A lone cysteine sits on a helix of the target, the UPF0102 protein EIZ39_02500 from Bacillota. Around it, nonpolar side chains from helix, strand and loop form a site bordered by charged and polar residues.

Target sequence: MSSVQRGRYGEDTAVRFLQDRDYLILDRNVRLLRYEVDVVAQKDNTIIFIEIKARTNEGFGKGVEYVTVAKQKKLIRTACLYLKQHSLEHYLIRFDVISITLDSTNGTAKKIEHYINAFEVG

The starting design is a 68-residue minibinder: MKRRRIVYVRQVDPDDPDGYRAYSVTDEGAEAVERLRQLIRLYRHLPGDPTLLSWIRDVEAELERLAQ

Backbone model:
Amino acid sequence: MSSVQRGRYGEDTAVRFLQDRDYLILDRNVRLLRYEVDVVAQKDNTIIFIEIKARTNEGFGKGVEYVTVAKQKKLIRTACLYLKQHSLEHYLIRFDVISITLDSTNGTAKKIEHYINAFEVG
Amino acid sequence: MKRRRIVYVRQVDPDDPDGYRAYSVTDEGAEAVERLRQLIRLYRHLPGDPTLLSWIRDVEAELERLAQ
């Protein structure tokens, strides 16, 4: 499975995972401010901006990857612009990561980890 | 039965950035308080952002109206 195929499969898997848990998928692959958001979803009174990571090994890097101040600012600006463009200004904002470990032999999802509030804003 | 309580919310005034504003609210105002707190936290990540500031002022005005 190529890296492009893994990314497409991972995104589709994450979307199905979210839909099974009553998330409403609003958008995919949204480009704003030279940043791409993999998935934008809604649950209750919250709009969630989600990054999807798909890998073929179980190796998570040493410790949790740190979100830099610059990345945090860009994520917040992107989220605010999205809410403004779609008239969603009254919603709360959340930033999540979905990490998918793929089985190296058959390419199916072996493990799905949903990190809610991966970057804390409240 | 609507019960009033005082809630304190950290403010975004540049001259007093560690200060708080007090709001008299009922349960009706609880969602607005939650939203205001989040907007202020976002604004601390992006100080000076005009969109966040505008949204903060809108929610503050709503909370002041609900206090009447």

The binder meets this site with two helices and the loop between them. Its first helix runs from target Leu92 toward Ile76, while its second covers the target's cysteine, Cys80. All structures and binding outcomes here come from computer prediction, with none measured in the laboratory. Each mutant edits the parent sequence, meaning the best binder design up to that point.

## Mutant 1

After L46W/L52V, does the binder bind the target more or less avidly? Far less avidly, the prediction suggests.

In the parent sequence, loop residue Leu46 rests against target Lys73, Ile76 and Arg77, and Leu52 in the second helix touches target Cys80. The mutant has no reliable bound position. Tryptophan may crowd the target helix, or valine may fall short of the cysteine. Neither edit is kept.

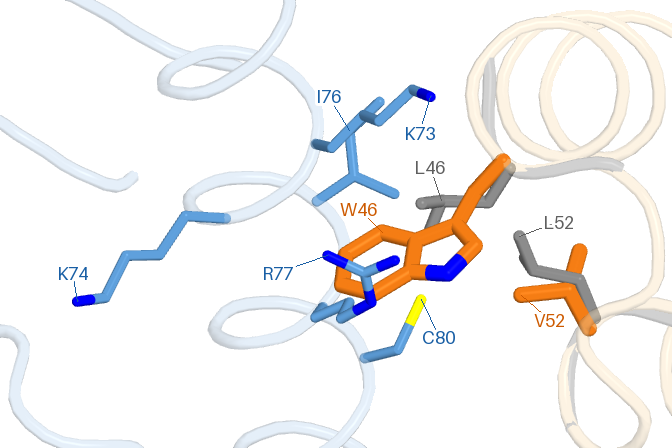
L46W/L52V is overlaid on the parent's pose near target Lys73, Ile76, Arg77 and Cys80, with old side chains gray, new ones orange and target residues blue. Dashes in these pictures mark polar contacts in a single prediction; the text goes by what most predictions agree on, which may be fewer bonds.

## Mutant 2

Would R35V/L52F hurt the binder's grip on the target? Yes, it is predicted to weaken binding greatly.

Arg35, on the binder's first helix, hydrogen-bonds to the backbone of target Glu89 and leans on target His90. Valine cannot make that bond, and phenylalanine may be too bulky beside target Cys80. With the complex now uncertain, either could be responsible. The parent sequence stands.

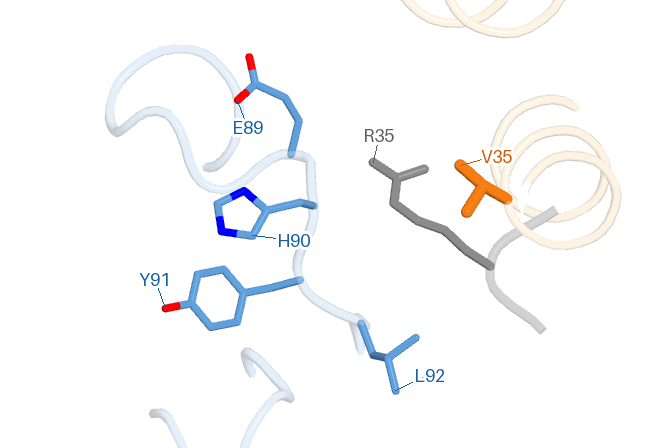
R35V is shown beside target Glu89, His90, Tyr91 and Leu92.

## Mutant 3

If I introduce R35L/Q38W, does binding go down? Yes, predicted binding drops steeply.

Binder Gln38, in the first helix, lies against the target strand at Leu92 and Ile93 and hydrogen-bonds to the latter's backbone. The edits replace both this amide and the binder's Arg35, so losing two backbone anchors may explain why no convincing complex forms. Both are discarded.

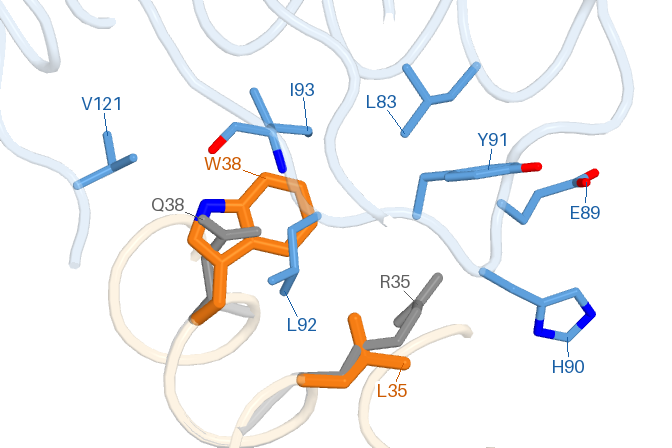
R35L/Q38W is overlaid on the parent's pose near target Glu89, Leu92 and Ile93.

## Mutant 4

Does Q38F/L46N help or hurt? It hurts badly in the prediction.

Phenylalanine has no side-chain group to bond with the backbone of target Ile93, while asparagine puts a short polar amide where leucine covers target Ile76. Each plausibly mismatches its surroundings, though the mutant cannot be placed well enough to tell. The parent sequence is retained.

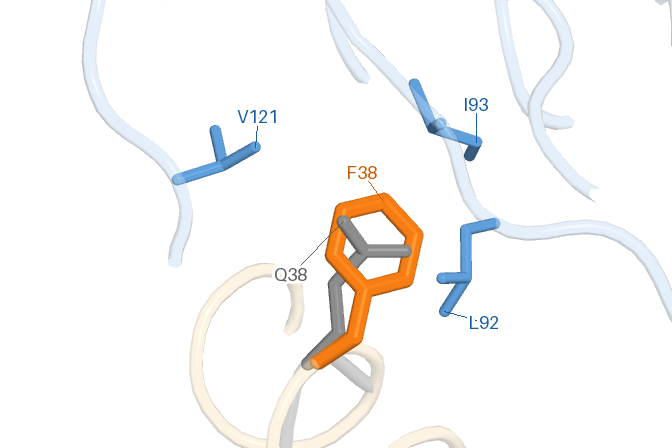
Q38F is overlaid on the parent's pose beside target Leu92, Ile93 and Val121.

## Mutant 5

After R41F/L42Q, is binding more or less avid? Much less avid, as modelled.

On the binder's first helix, Arg41 touches target Val121 and Gly122 and bonds to the valine's backbone, while binder Leu42 bridges target Ile76 and Val121. Phenylalanine forfeits the bond, and glutamine is probably costly to bury between nonpolar side chains. No dependable docking remains, and the pair is dropped.

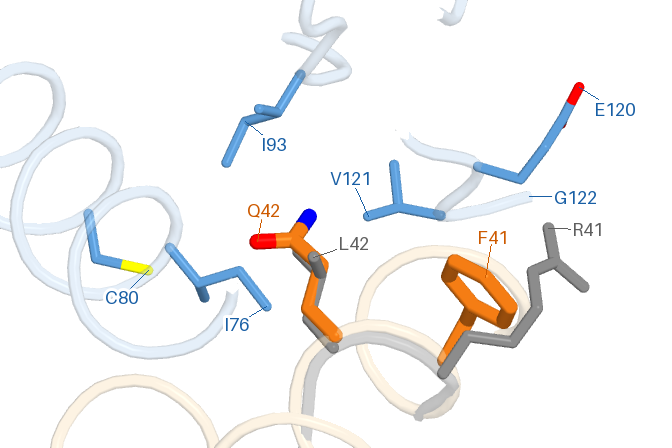
R41F/L42Q is overlaid on the parent's pose near target Ile76, Val121 and Gly122.

## Mutant 6

Would E34P/H45L hurt the binder's grip? No, binding is expected to hold roughly steady.

Both positions lie in the first helix. Proline only grazes target Leu92, which binder Glu34 rests against. Leucine gives up the hydrogen bond from binder His45 to target Gln72 but stays on target Ile76, and binder Gln38 gains contact with target Val121. The histidine's bond therefore looks replaceable. Without a gain, the parent sequence stays.

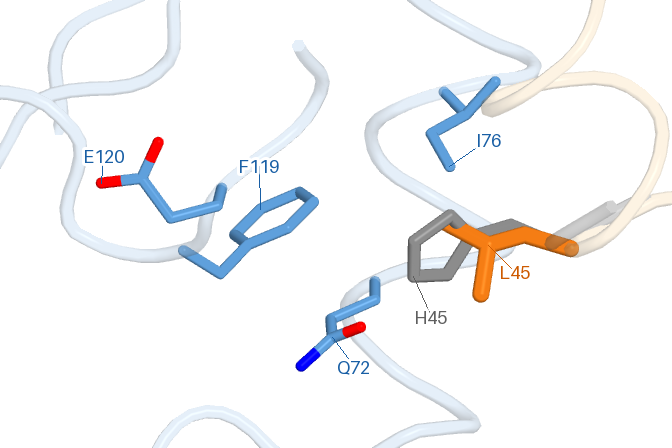
H45L is shown with target Gln72, Ile76 and Phe119.

## Mutant 7

If I introduce R35G/L46I, does binding go down? Yes, it falls sharply in the prediction.

Glycine removes the side chain that reaches target Glu89 and can destabilize a helix. Isoleucine keeps leucine's greasiness but branches nearer the backbone, perhaps fitting the target helix differently. The binder has no clear placement, so these effects cannot be separated. Neither edit survives.

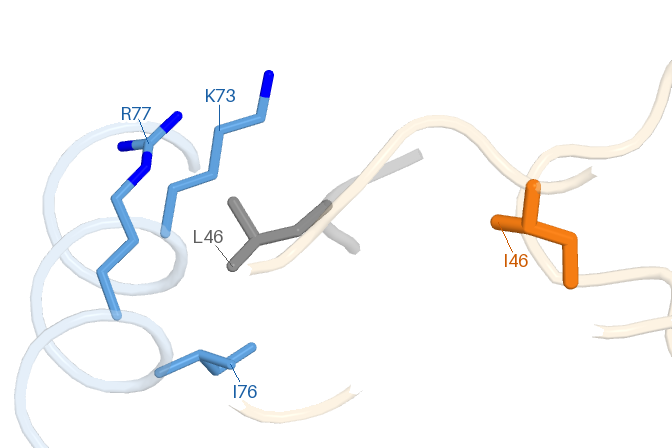
L46I is overlaid on the parent's pose against target Lys73, Ile76 and Arg77.

## Mutant 8

Does L52M/W55Y help or hurt? It is predicted to hurt a great deal.

Binder Leu52 and Trp55 jointly cover target Cys80 from the second helix, and the tryptophan also spans target Lys84 and Glu89. A flexible methionine and a smaller ring may cover this patch poorly, though there is no trustworthy complex to confirm it. The parent sequence is unchanged.

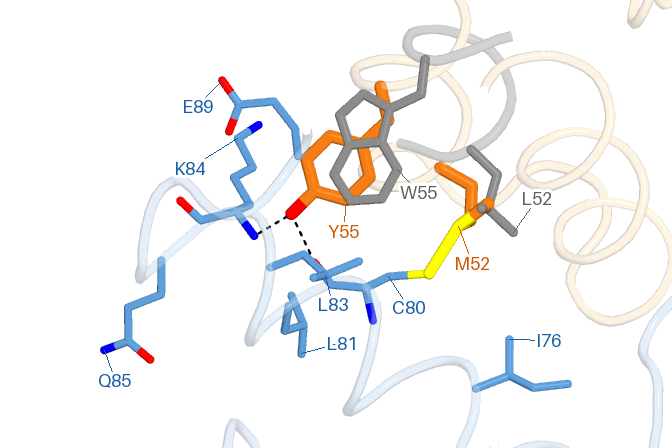
L52M/W55Y is shown near target Cys80, Lys84 and Glu89.

## Mutant 9

After L42F/L46M, does the binder bind more or less avidly? Less avidly, by the prediction.

Binder Phe42 keeps leucine's contacts with target Ile76 and Val121 and adds target Ile93. Binder Met46, however, holds only target Arg77, letting go of Lys73 and Ile76, and binder Arg35 loses its bond to target Glu89. The losses seem to outweigh the added contact, and the pair is set aside.

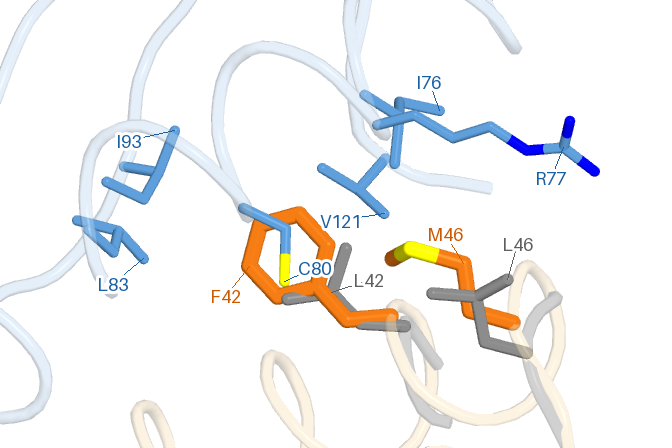
L42F/L46M is shown near target Ile76, Arg77, Ile93 and Val121, with the parent laid onto the mutant's pose.

## Mutant 10

Would R41Q/H45Y hurt the binder's grip? No, modelled binding stays about the same.

The shorter glutamine still touches target Gly122 but loses arginine's bond and packing with target Val121. Tyrosine trades histidine's hydrogen bond to target Gln72 for simple contact, remains on target Ile76 and reaches target Phe119. Gains and losses may cancel, and the parent sequence continues.

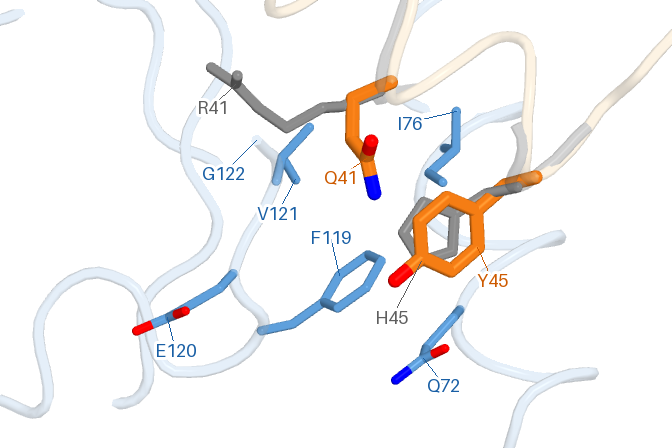
R41Q/H45Y is shown with target Gln72, Ile76, Phe119, Val121 and Gly122.

## Mutant 11

If I introduce L42Q/H45E, does binding go down? Yes, computed binding plunges.

Both original side chains touch target Ile76. An amide and a carboxylate would have to shed water to cover that nonpolar residue, a likely reason the mutant finds no settled position. Both mutants carrying L42Q have fared badly, though each has a second edit. This pair is rejected.

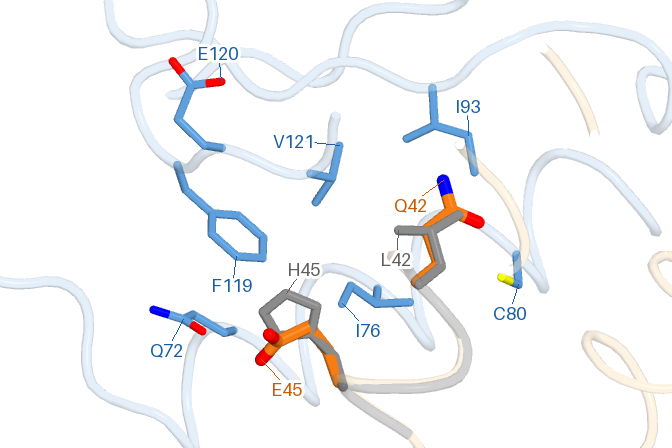
L42Q/H45E is overlaid on the parent's pose near target Gln72, Ile76 and Val121.

## Mutant 12

Does R35N/R41K help or hurt? It hurts severely, as predicted here.

The two binder arginines bond to the target backbone at Glu89 and Val121. Asparagine is much shorter, and lysine keeps the charge without arginine's broad array of hydrogen-bond donors. No credible complex emerges, suggesting that polarity and charge alone are not enough. Neither edit is adopted.

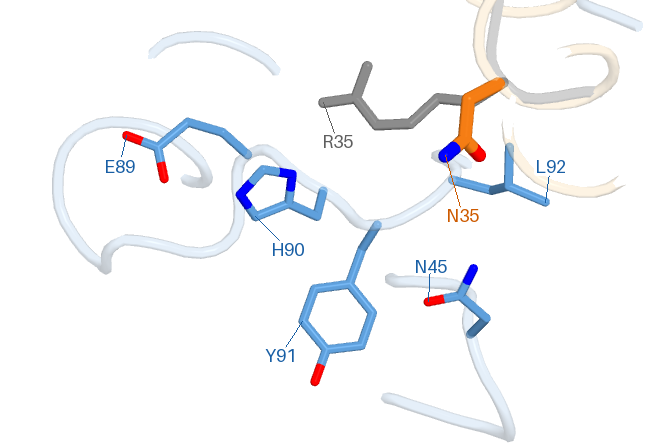
R35N is overlaid on the parent's pose beside target Glu89, His90 and Leu92.

## Mutant 13

After R41F/L46S, is binding more or less avid? Far less avid, the calculation suggests.

Phenylalanine cannot supply arginine's bond to target Val121. Serine is probably too small and polar to cover target Ile76 and the hydrocarbon stems of target Lys73 and Arg77. The bound arrangement becomes doubtful, and the parent sequence remains.

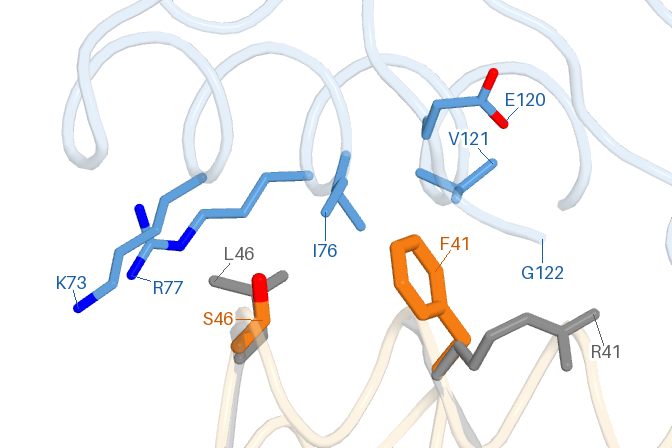
R41F/L46S is overlaid on the parent's pose near target Lys73, Ile76, Arg77 and Val121.

## Mutant 14

Would R35S/L46Y hurt the binder's grip? Yes, it is expected to loosen it drastically.

Serine likely cannot span the gap to target Glu89, and tyrosine sets a long, flat ring where leucine nestles against the target helix. Either could account for the lack of a well-defined complex. Both are left behind.

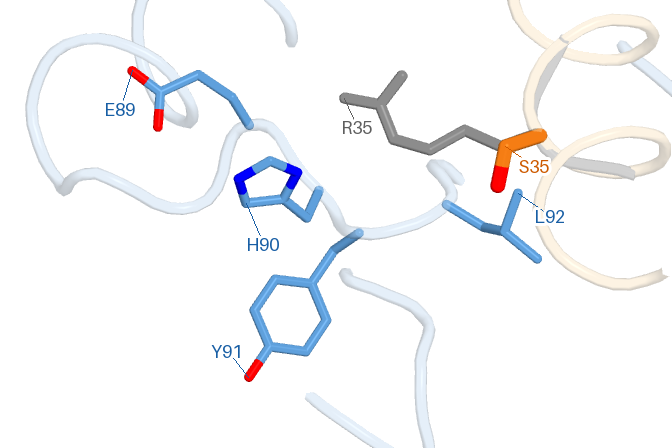
R35S is overlaid on the parent's pose beside target Glu89, His90 and Tyr91.

## Mutant 15

If I introduce L46W/T51D, does binding go down? Yes, the predicted drop is large.

Binder Thr51, in the second helix, only brushes target Lys84. Aspartate might attract that lysine, yet the mutant cannot be docked with confidence. Tryptophan in the loop has now fared poorly with two different partners, which points toward its bulk without proving it. The parent sequence holds.

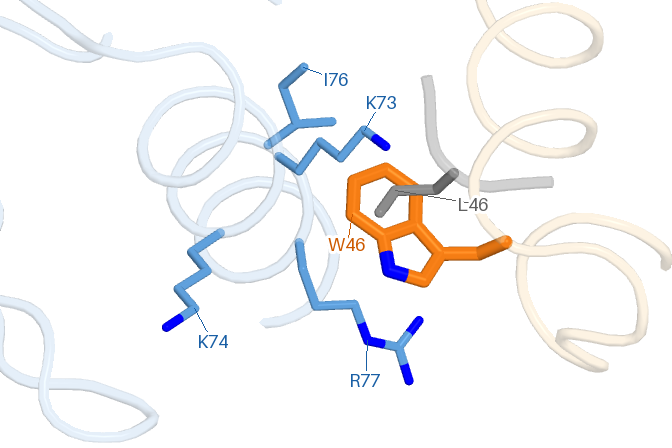
L46W is shown against target Lys73, Lys74, Ile76 and Arg77.

## Mutant 16

Does E31L/H45V help or hurt? It helps, according to the prediction.

Binder Glu31, in the first helix, has no lasting target contact, whereas leucine there meets target Asn45 and Leu92. Toward the helix's other end, valine gives up histidine's bond to target Gln72 but touches both Ile76 and Val121 of the target. Added nonpolar packing plausibly explains the gain, though neither edit can claim it alone. Both enter the parent sequence.

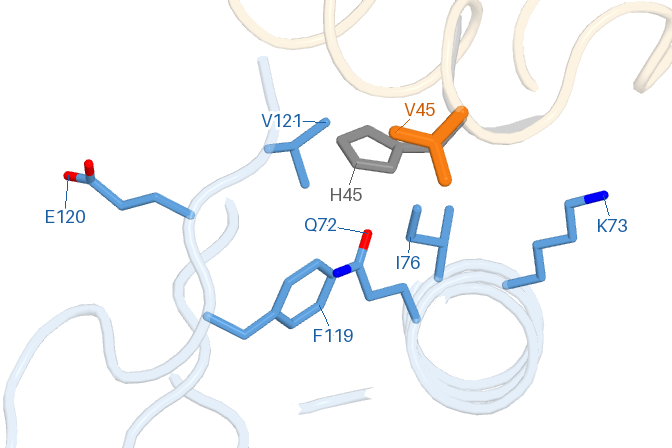
H45V is shown among target Gln72, Lys73, Ile76 and Val121.

## Mutant 17

After R35S/L46I, does the new parent sequence bind more or less avidly? Much less avidly, as computed.

In this parent, Arg35 still bonds to target Glu89 and also lies against target Leu92, while binder Leu46 keeps its seat on the target helix. Replacing both leaves no reliable binding mode, so the newly gained packing apparently cannot compensate. Neither edit is carried forward.

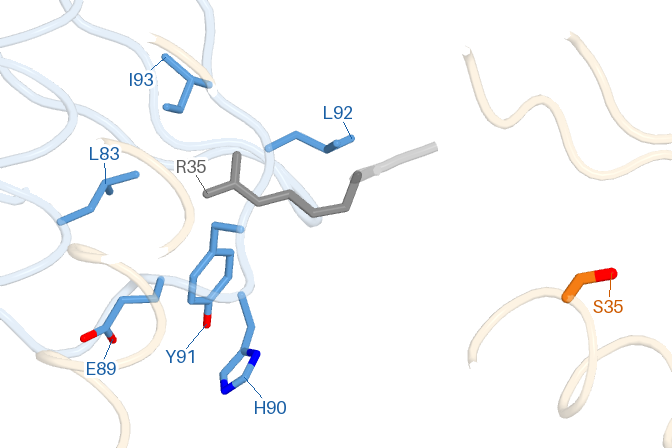
R35S is overlaid on the parent's pose near target Glu89, His90, Leu92 and Ile93.

## Mutant 18

Would R41L/V45F hurt the binder's grip? Yes, it is predicted to weaken binding.

Leucine keeps arginine's contact with target Val121 but loses Gly122. Phenylalanine stays on target Ile76 and exchanges target Val121 for Gln72 and Phe119, while binder Gln38 stops packing against target Ile93. The larger ring may nudge the helix off the strand, although losing arginine could matter as much. The pair is dropped.

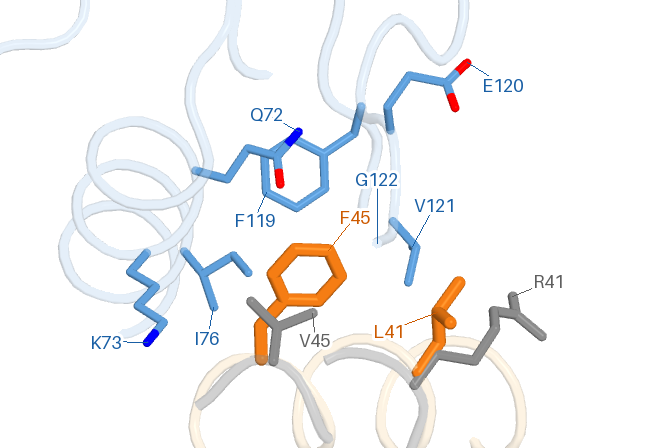
R41L/V45F is shown with target Gln72, Ile76, Phe119, Val121 and Gly122.

## Mutant 19

If I introduce V12I/L42F, does binding go down? No, predicted binding goes up.

Binder Phe42 again adds target Ile93 to leucine's partners, Ile76 and Val121. Binder Val45 shifts from target Val121 to Lys73, and binder Trp55 loses a contact with target Leu83. Binder position 12, in a loop, makes no consistent target contact with either side chain, so the ring is the likelier contributor, though it is not isolated. The setback with L42F/L46M may thus reflect the methionine, or the different parent. Both edits are kept.

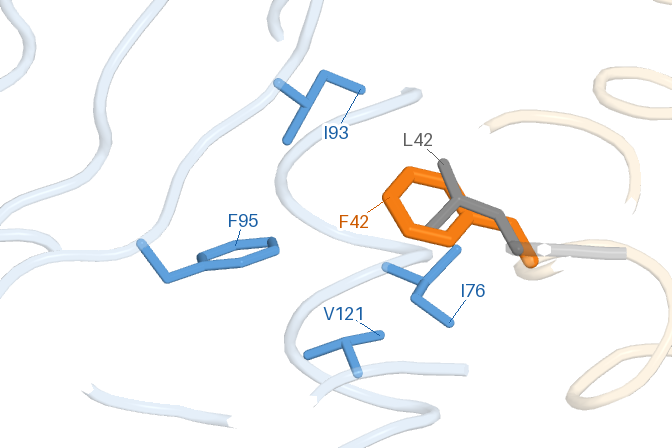
L42F is shown among target Ile76, Ile93, Phe95 and Val121.

## What the predictions favor

The best design overall carries V12I/E31L/L42F/H45V and is predicted to bind better than the start, with a confidently modelled interface.

Final sequence: MKRRRIVYVRQIDPDDPDGYRAYSVTDEGALAVERLRQLIRFYRVLPGDPTLLSWIRDVEAELERLAQ

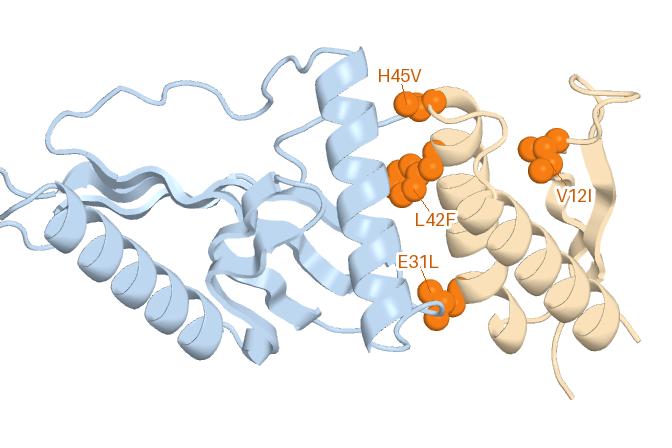
The final complex is shown with the target pale blue, the binder pale orange and side chains that differ from the start as orange spheres.

The predictions favor a nonpolar center over target Ile76: an aromatic Phe42 in the binder that also reaches target Ile93 and Val121, a compact Val45 beside it, and Leu46 in the loop. Binder Leu52 and Trp55 cover target Cys80, and binder Leu31 extends the packing at target Leu92. Binder Arg35 and Gln38 supply the long polar side chains that bond to the target backbone at Glu89 and Ile93.

Binder positions 34, 41 and 45 tolerate some variation. Because the edits come in pairs, individual blame is inferred, but the predictions argue against replacing the binder's Arg35 or Leu46, putting an aromatic ring at 38 or a polar residue at 42, and exchanging Leu52 and Trp55 even for similar side chains.